Side-chain choices in a minibinder for a tripartite tricarboxylate transporter protein

The target is a tripartite tricarboxylate transporter substrate binding protein from Alcaligenaceae.

Target sequence: MAASLAPPFPERPITIVVGFPPGGGDMLMGEIARYMGEELGQELTLDYRLGAAGNIGAASVARSARDGYTIFLAGRPNIFHRLMYDEVDYDFSFDLAPVGMVARMPFVMVTGKHSPLTSLNDVMAPAPTHSQGFTCAFSEIGTTSHILGGFLQQTVGIRLVNAPYHGVVEALADVIGGRTDLLISPLPMALPLIRSGNIKPLVVMARERAAALPAVPTTGEFRLPGAETEGWYALMAPARTPRPVIATLNRAVNAALARPGLKERLEQLAYMPAHPADNTPERLRAHLADETEKWTAVLMDRNIHPLH

Starting binder sequence: GRQERKLTITSKKTGDTYIVHVVLLTTDEPGMWLIVFFIFTENGNLLDAYVADEPVPDDDVDRVAREVTQDHIERL

Predicted structure:
Amino acid sequence: MAASLAPPFPERPITIVVGFPPGGGDMLMGEIARYMGEELGQELTLDYRLGAAGNIGAASVARSARDGYTIFLAGRPNIFHRLMYDEVDYDFSFDLAPVGMVARMPFVMVTGKHSPLTSLNDVMAPAPTHSQGFTCAFSEIGTTSHILGGFLQQTVGIRLVNAPYHGVVEALADVIGGRTDLLISPLPMALPLIRSGNIKPLVVMARERAAALPAVPTTGEFRLPGAETEGWYALMAPARTPRPVIATLNRAVNAALARPGLKERLEQLAYMPAHPADNTPERLRAHLADETEKWTAVLMDRNIHPLH
Amino acid sequence: GRQERKLTITSKKTGDTYIVHVVLLTTDEPGMWLIVFFIFTENGNLLDAYVADEPVPDDDVDRVAREVTQDHIERL
């Protein structure tokens, strides 16, 4: 075996590509990136590359050098890009490689403070003023808000009218202003507004109640099987990035997640950070496979995407 | 409609910097706007959101948005 004089990794700053506007899961990644940078001795910076629910950014990372200096913050919309966006040129499972899970988060259905809605029962029982169903915002095609809104309509039979937006902030603003009845929001984005009384939570899209919202029932309590899901964010690198580079990045994200106080702060914001002790690239690969299996069948069978 | 502004506001008390998304929503009264503020930490964490107490006329939206967000941030 011939010796190789490869440069040490990392010897310069690392770019984390984020496929959605500031104010979402990039807040979480910003704190984690700072701690990863302390562990690695290099800065990690966020680079926002928007479009197609983050899939433009994902494709650009898939084409990047396989050296660990450009990585991607992935989520659920990236797995299903082929069902939702026919002109995005990459294959999530073939062109990207797992580094490590960052965090999960619950989703919550919310309405404005002046809305007469007080429970999911009110949404499910048509009122005379909403005979066609309530408007339900989604933040972009292929996001969790889109998928769950579609699932409630097509599989559960809840009467909803789609209200498209370009991000969670725009959707929340219209819900607050009363222009749109509902949003299925990431809990971290909704929680400050719930606590201030500007929006009201109706149901958590989960089996068990969120610690931050103990008085709010779950879709599991309403016996709506298949309506529960968590959002998630994970770090991905270009496929065939060398194993030692992946291992270094994985150790850095896990060292960041193990920092004292970080877990507690993120949990107060309703994030569920990954457990650093068992957060391996292979565990992430298994998670991505489970997500693909579960939601591909649902999306194909129920015509929840724009290409069908 | 909607109009959006982004403000960078620094607390006079702490020196901390905040990113504020200001969303202007139309009302039933032409020329009057409902103002919604989303206050993020510099790292992008949503800290608070706030709806102005009263709709604001066209001529005042930029002034009120800056004053209200500055005042709110000083109370954090």

None of these binders has been made or tested, so every structure and every effect on binding is a computed prediction.

1. Binder F40, on the third strand, rests against target G23. What happens when F40E puts a charge there? The edit is predicted to destabilize the complex. The variant cannot be placed reliably on the target, perhaps because glutamate is costly to strip of water where an aromatic ring sat.

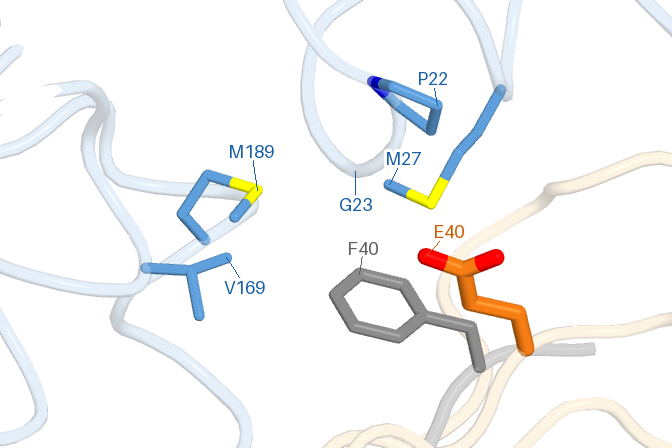
F40E near target G23, M27 and V169, with the old side chain gray, the new one orange and target residues blue. In every panel, a dashed line is a polar contact in that particular model; the discussion ignores those that don't recur across predictions.

2. Binder A49, on the fourth strand, touches target L193. How does the much larger ring of A49Y fare? The prediction is a less stable complex, with no dependable binding geometry. Alanine may fill a space too tight for tyrosine.

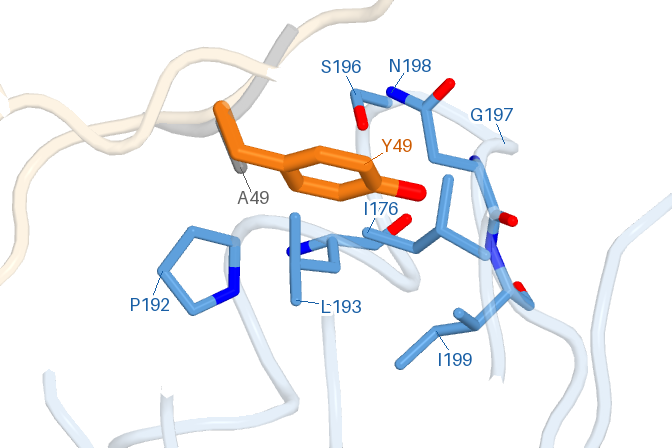
A49Y laid onto the parent's pose, near target I176, P192 and L193.

3. What about F40M/N43D/L46Y/D48A? Binder F40 meets target G23, and binder L46 lies against target M27, M189 and P192, while binder N43 and D48 only graze the surface. Together the edits are predicted to destabilize the complex. The modelled arrangement is uncertain, and no single edit can be blamed.

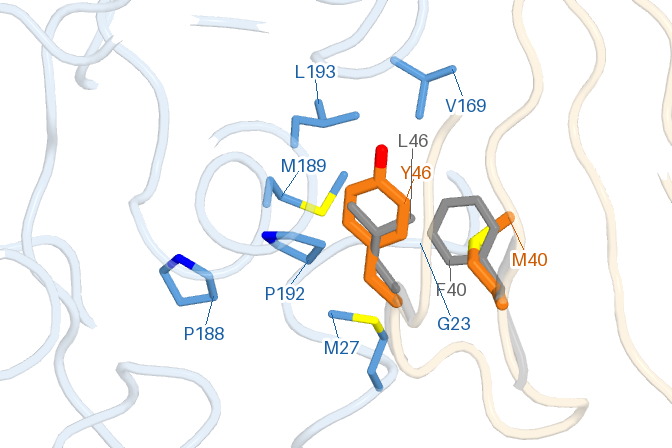
L46Y and F40M laid onto the parent's pose, near target G23, M27, M189 and P192.

4. Binder N45 sits in a loop against target M27. What does N45L, nonpolar but similar in size, do? It is predicted to stabilize the complex greatly, and the variant becomes the parent sequence. L45 nestles among target L28, E31, L266, L269 and Y271, and among other shifts binder K6 gains a hydrogen bond to the backbone of target P22. Leucine probably shields this mostly hydrophobic patch from water better than a polar amide can.

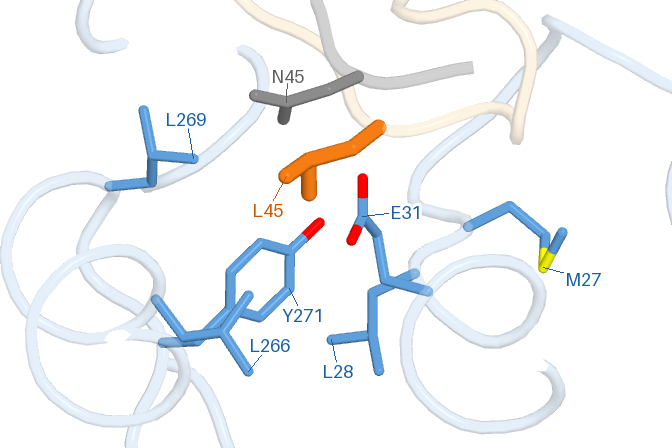
N45L among target M27, L28, E31, L266, L269 and Y271.

5. Binder T26, on the second strand, hydrogen-bonds to target R179. What follows from T26P? A large stabilization is predicted, and the edit joins the parent sequence. Yet P26 makes no lasting target contact, and the bond from binder K6 disappears too. The contacts do not explain the gain, though proline might favor a useful backbone shape.

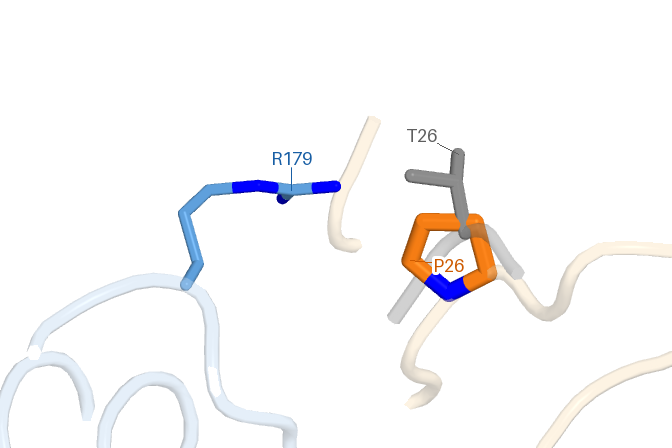
T26P beside target R179.

6. Binder V23 and V36 touch target A173 and I176, respectively. Binder N43 meets target G30 and E31, and binder G44 shares a backbone hydrogen bond with target M27. What if V23L/V36Y/N43H/G44Y enlarges all four? This is predicted to destabilize the complex severely, leaving no trustworthy placement. Crowding or the loss of glycine's flexibility could be responsible, but the effects cannot be separated.

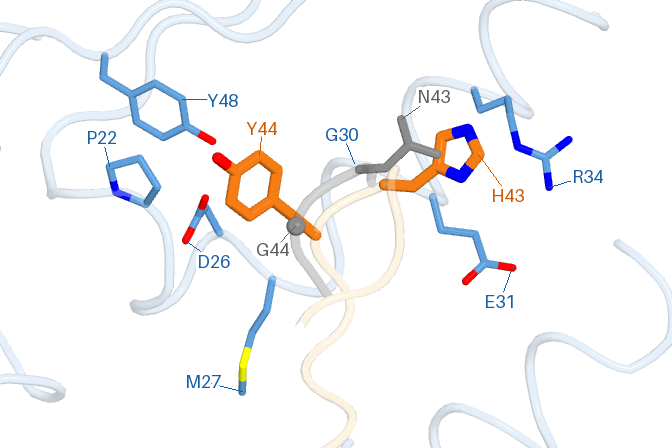
N43H and G44Y near target M27, G30, E31 and R34.

7. How does P30E/L34K/N43Y/Y50D fare? Binder P30 and L34 have no regular partner, binder N43 meets target G30 and E31, and binder Y50 brushes target L193. The set is predicted to stabilize the complex, and all four edits enter the parent sequence. Y43 keeps both neighbors and adds target R34, D50 hydrogen-bonds to target N198, and K34 skims target I176. Broader helix coverage and the new bond may both help, though neither is tested alone.

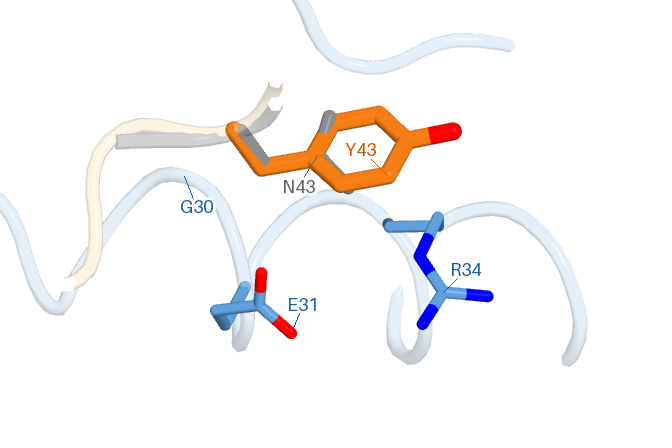
N43Y beside target G30, E31 and R34.

8. Binder T41 leans on target E31 and hydrogen-bonds to it. Does losing a methyl group through T41S matter? Predicted stability is about the same, and the parent sequence keeps threonine. Serine preserves the bond without the packing, suggesting that the methyl adds little.

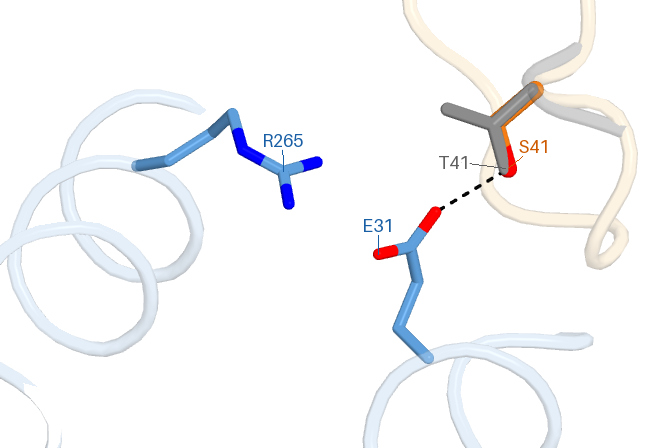
T41S near target E31 and R265.

9. Binder R2 touches target E170 and forms a salt bridge with target D174, while binder H21, V23 and D50 meet target V169, A173 and N198, respectively. What does R2Y/H21W/V23I/D50N bring? The complex is predicted to be destabilized. W21 adds target P22, I23 adds target V169 and N50 keeps the hydrogen bond, but Y2 only rests against the two acidic residues. Losing the salt bridge may outweigh the extra packing, although other edits could contribute.

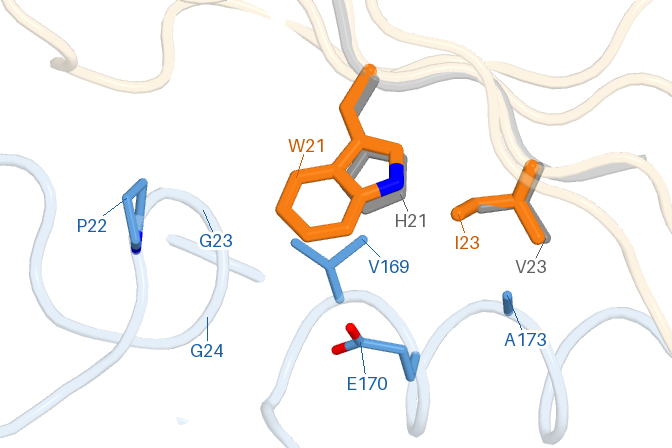
H21W and V23I near target P22, V169 and A173.

10. Binder V68 lies in the helix, without a consistent target contact. Does V68I make a difference? Hardly any is predicted, and the edit is not kept. Isoleucine likewise stays off the target, so this conservative swap is probably just tolerated.

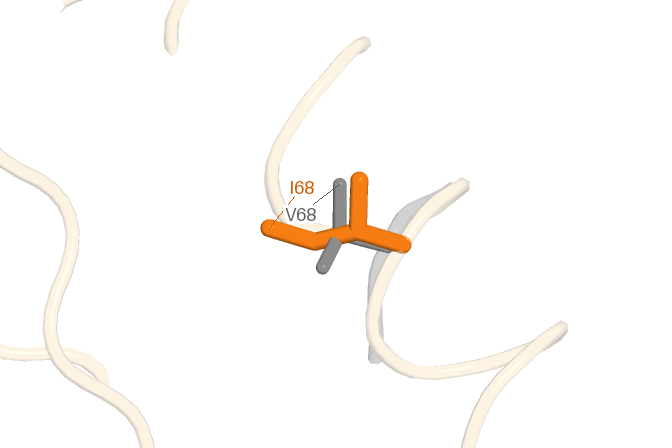
V68I, with no target residue close enough to draw.

11. Binder A49 still sits against target L193. How does a flexible, polar side chain do there, as in A49Q? It is predicted to destabilize the complex strongly. Q49 hydrogen-bonds to the backbone of target M189 and touches target P192 and L193, but binder F38 loses target L193 and binder T41 loses its bond to target E31. Like tyrosine, glutamine may be too large, gaining local contacts while disturbing the wider fit.

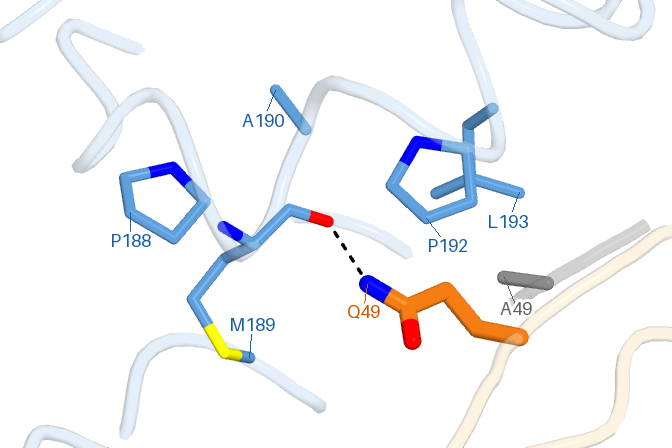
A49Q near target M189, P192 and L193.

12. In the parent sequence, binder F40 only brushes target G23 and V169. What comes of F40I, which keeps the position nonpolar? Destabilization is predicted. I40 reaches target M27 and the neighboring binder loop gains backbone hydrogen bonds, while binder T41 stops packing against target E31. The contacts give no clear explanation, but together with F40E this suggests that the flat ring matters.

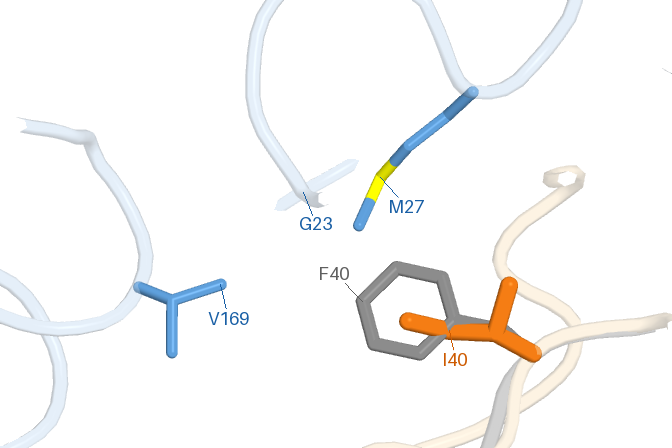
F40I near target G23, M27 and V169.

13. Binder K12 occupies a loop with no persistent target partner. What if K12P restricts that loop? The edit leaves predicted stability essentially unchanged and is not carried forward. Proline does not engage the target either, and the loop apparently accommodates it.

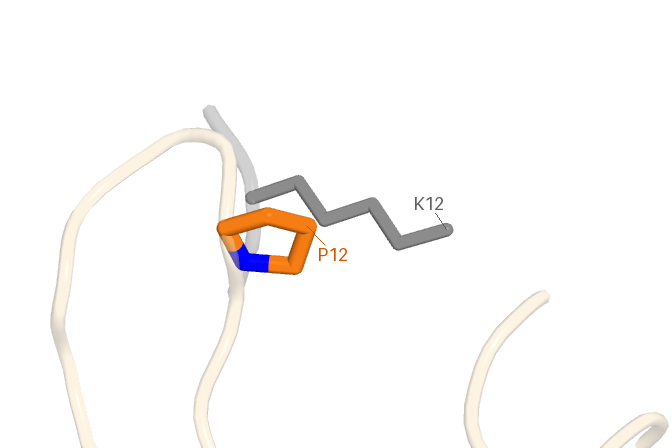
K12P, with no target residue near enough to show.

14. Binder F38, on the third strand, presses against target V169, L172 and L193. How does another hydrophobic residue fare in F38L? The complex is predicted to be greatly destabilized. Of those partners, leucine retains only V169. The longer ring probably bridges two target helices across a gap that leucine cannot span.

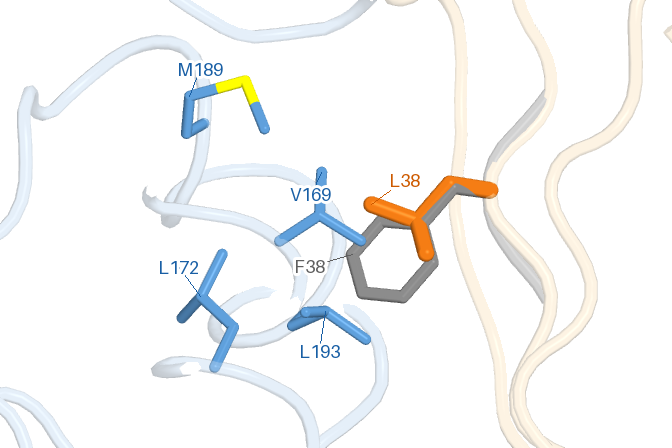
F38L among target V169, L172, M189 and L193.

15. Binder R2 pairs with target D174, binder E4 lies near the like-charged target E170, binder F40 skims target G23 and V169, and binder V51 meets target I176 and N198. What is the net effect of R2N/E4G/F40K/V51L? It is predicted to destabilize the complex sharply. The charge repulsion goes, but so does the salt bridge, and K40 and L51 make only glancing contact. Any of the edits could share the blame.

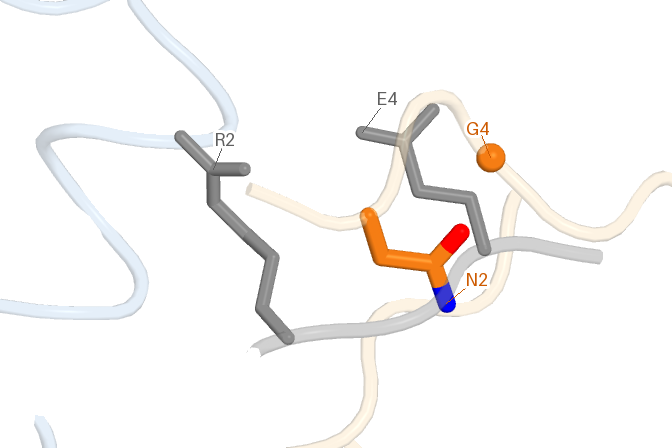
R2N and E4G, with the old binder laid onto the new pose and no target residue close enough to draw.

16. Binder E4, on the first strand, remains close to target E170. What does reversing its charge with E4K do? Predicted stability scarcely moves, so the parent sequence stands. K4 does form a salt bridge with target E170, while binder T41 loses its packing against target E31. Competition from water may leave the new pair worth little.

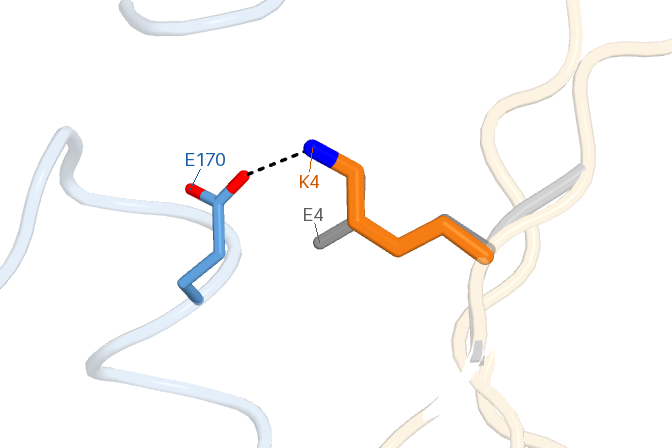
E4K beside target E170.

17. What about F40T/Y43R/G44L/A49W? Binder F40 grazes target G23 and V169, binder Y43 covers target G30, E31 and R34, binder G44 brushes target M27, and binder A49 meets target L193. A large destabilization is predicted, and the binder's position becomes uncertain. This fits the earlier results at binder positions 40 and 49, without isolating either.

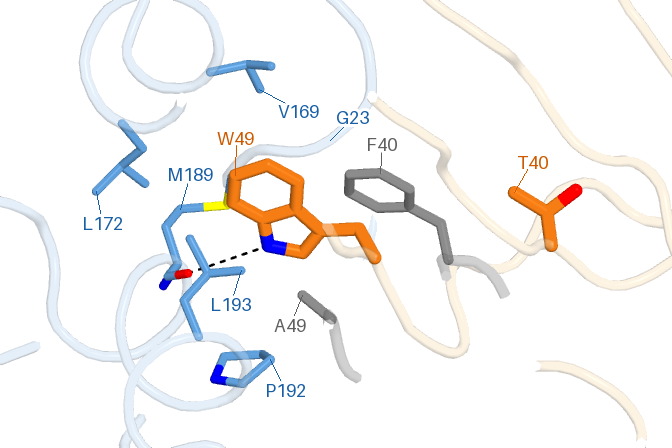
A49W and F40T near target G23, V169, P192 and L193.

The best design overall comes from trial 7. It carries T26P/P30E/L34K/N43Y/N45L/Y50D and is predicted to form a far more stable complex than the starting binder.

Final binder sequence: GRQERKLTITSKKTGDTYIVHVVLLPTDEEGMWKIVFFIFTEYGLLLDADVADEPVPDDDVDRVAREVTQDHIERL

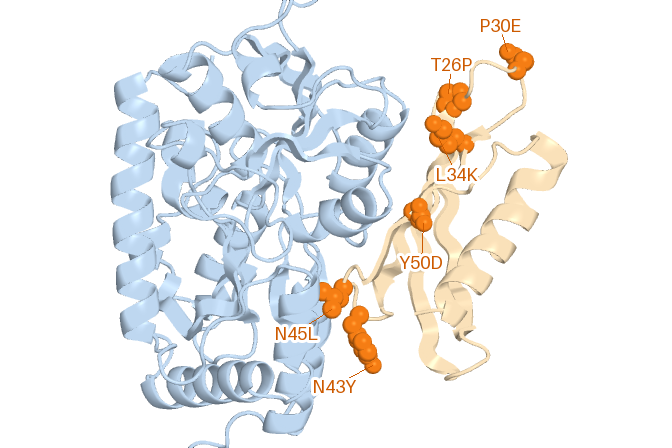
The whole final complex, with the target pale blue, the binder pale orange and side chains that differ from the start as orange spheres.

What, then, does this target want from a binder? The predictions favor well-fitted nonpolar side chains: leucine at binder position 45 for the patch around target L28, L266, L269 and Y271, phenylalanine at 38 to span target V169, L172 and L193, phenylalanine at 40, and a small alanine at 49. They also favor proline at binder position 26, for reasons the contacts do not reveal.

Support is less direct for binder R2 pairing with target D174, binder Y43 lying against target G30, E31 and R34, and binder D50 bonding to target N198, since these positions change only in groups. The predictions argue against enlarging binder A49, shortening binder F38 or replacing the ring of binder F40. They also caution against judging an edit by one new hydrogen bond or salt bridge, which may add nothing or come at the expense of the surrounding fit.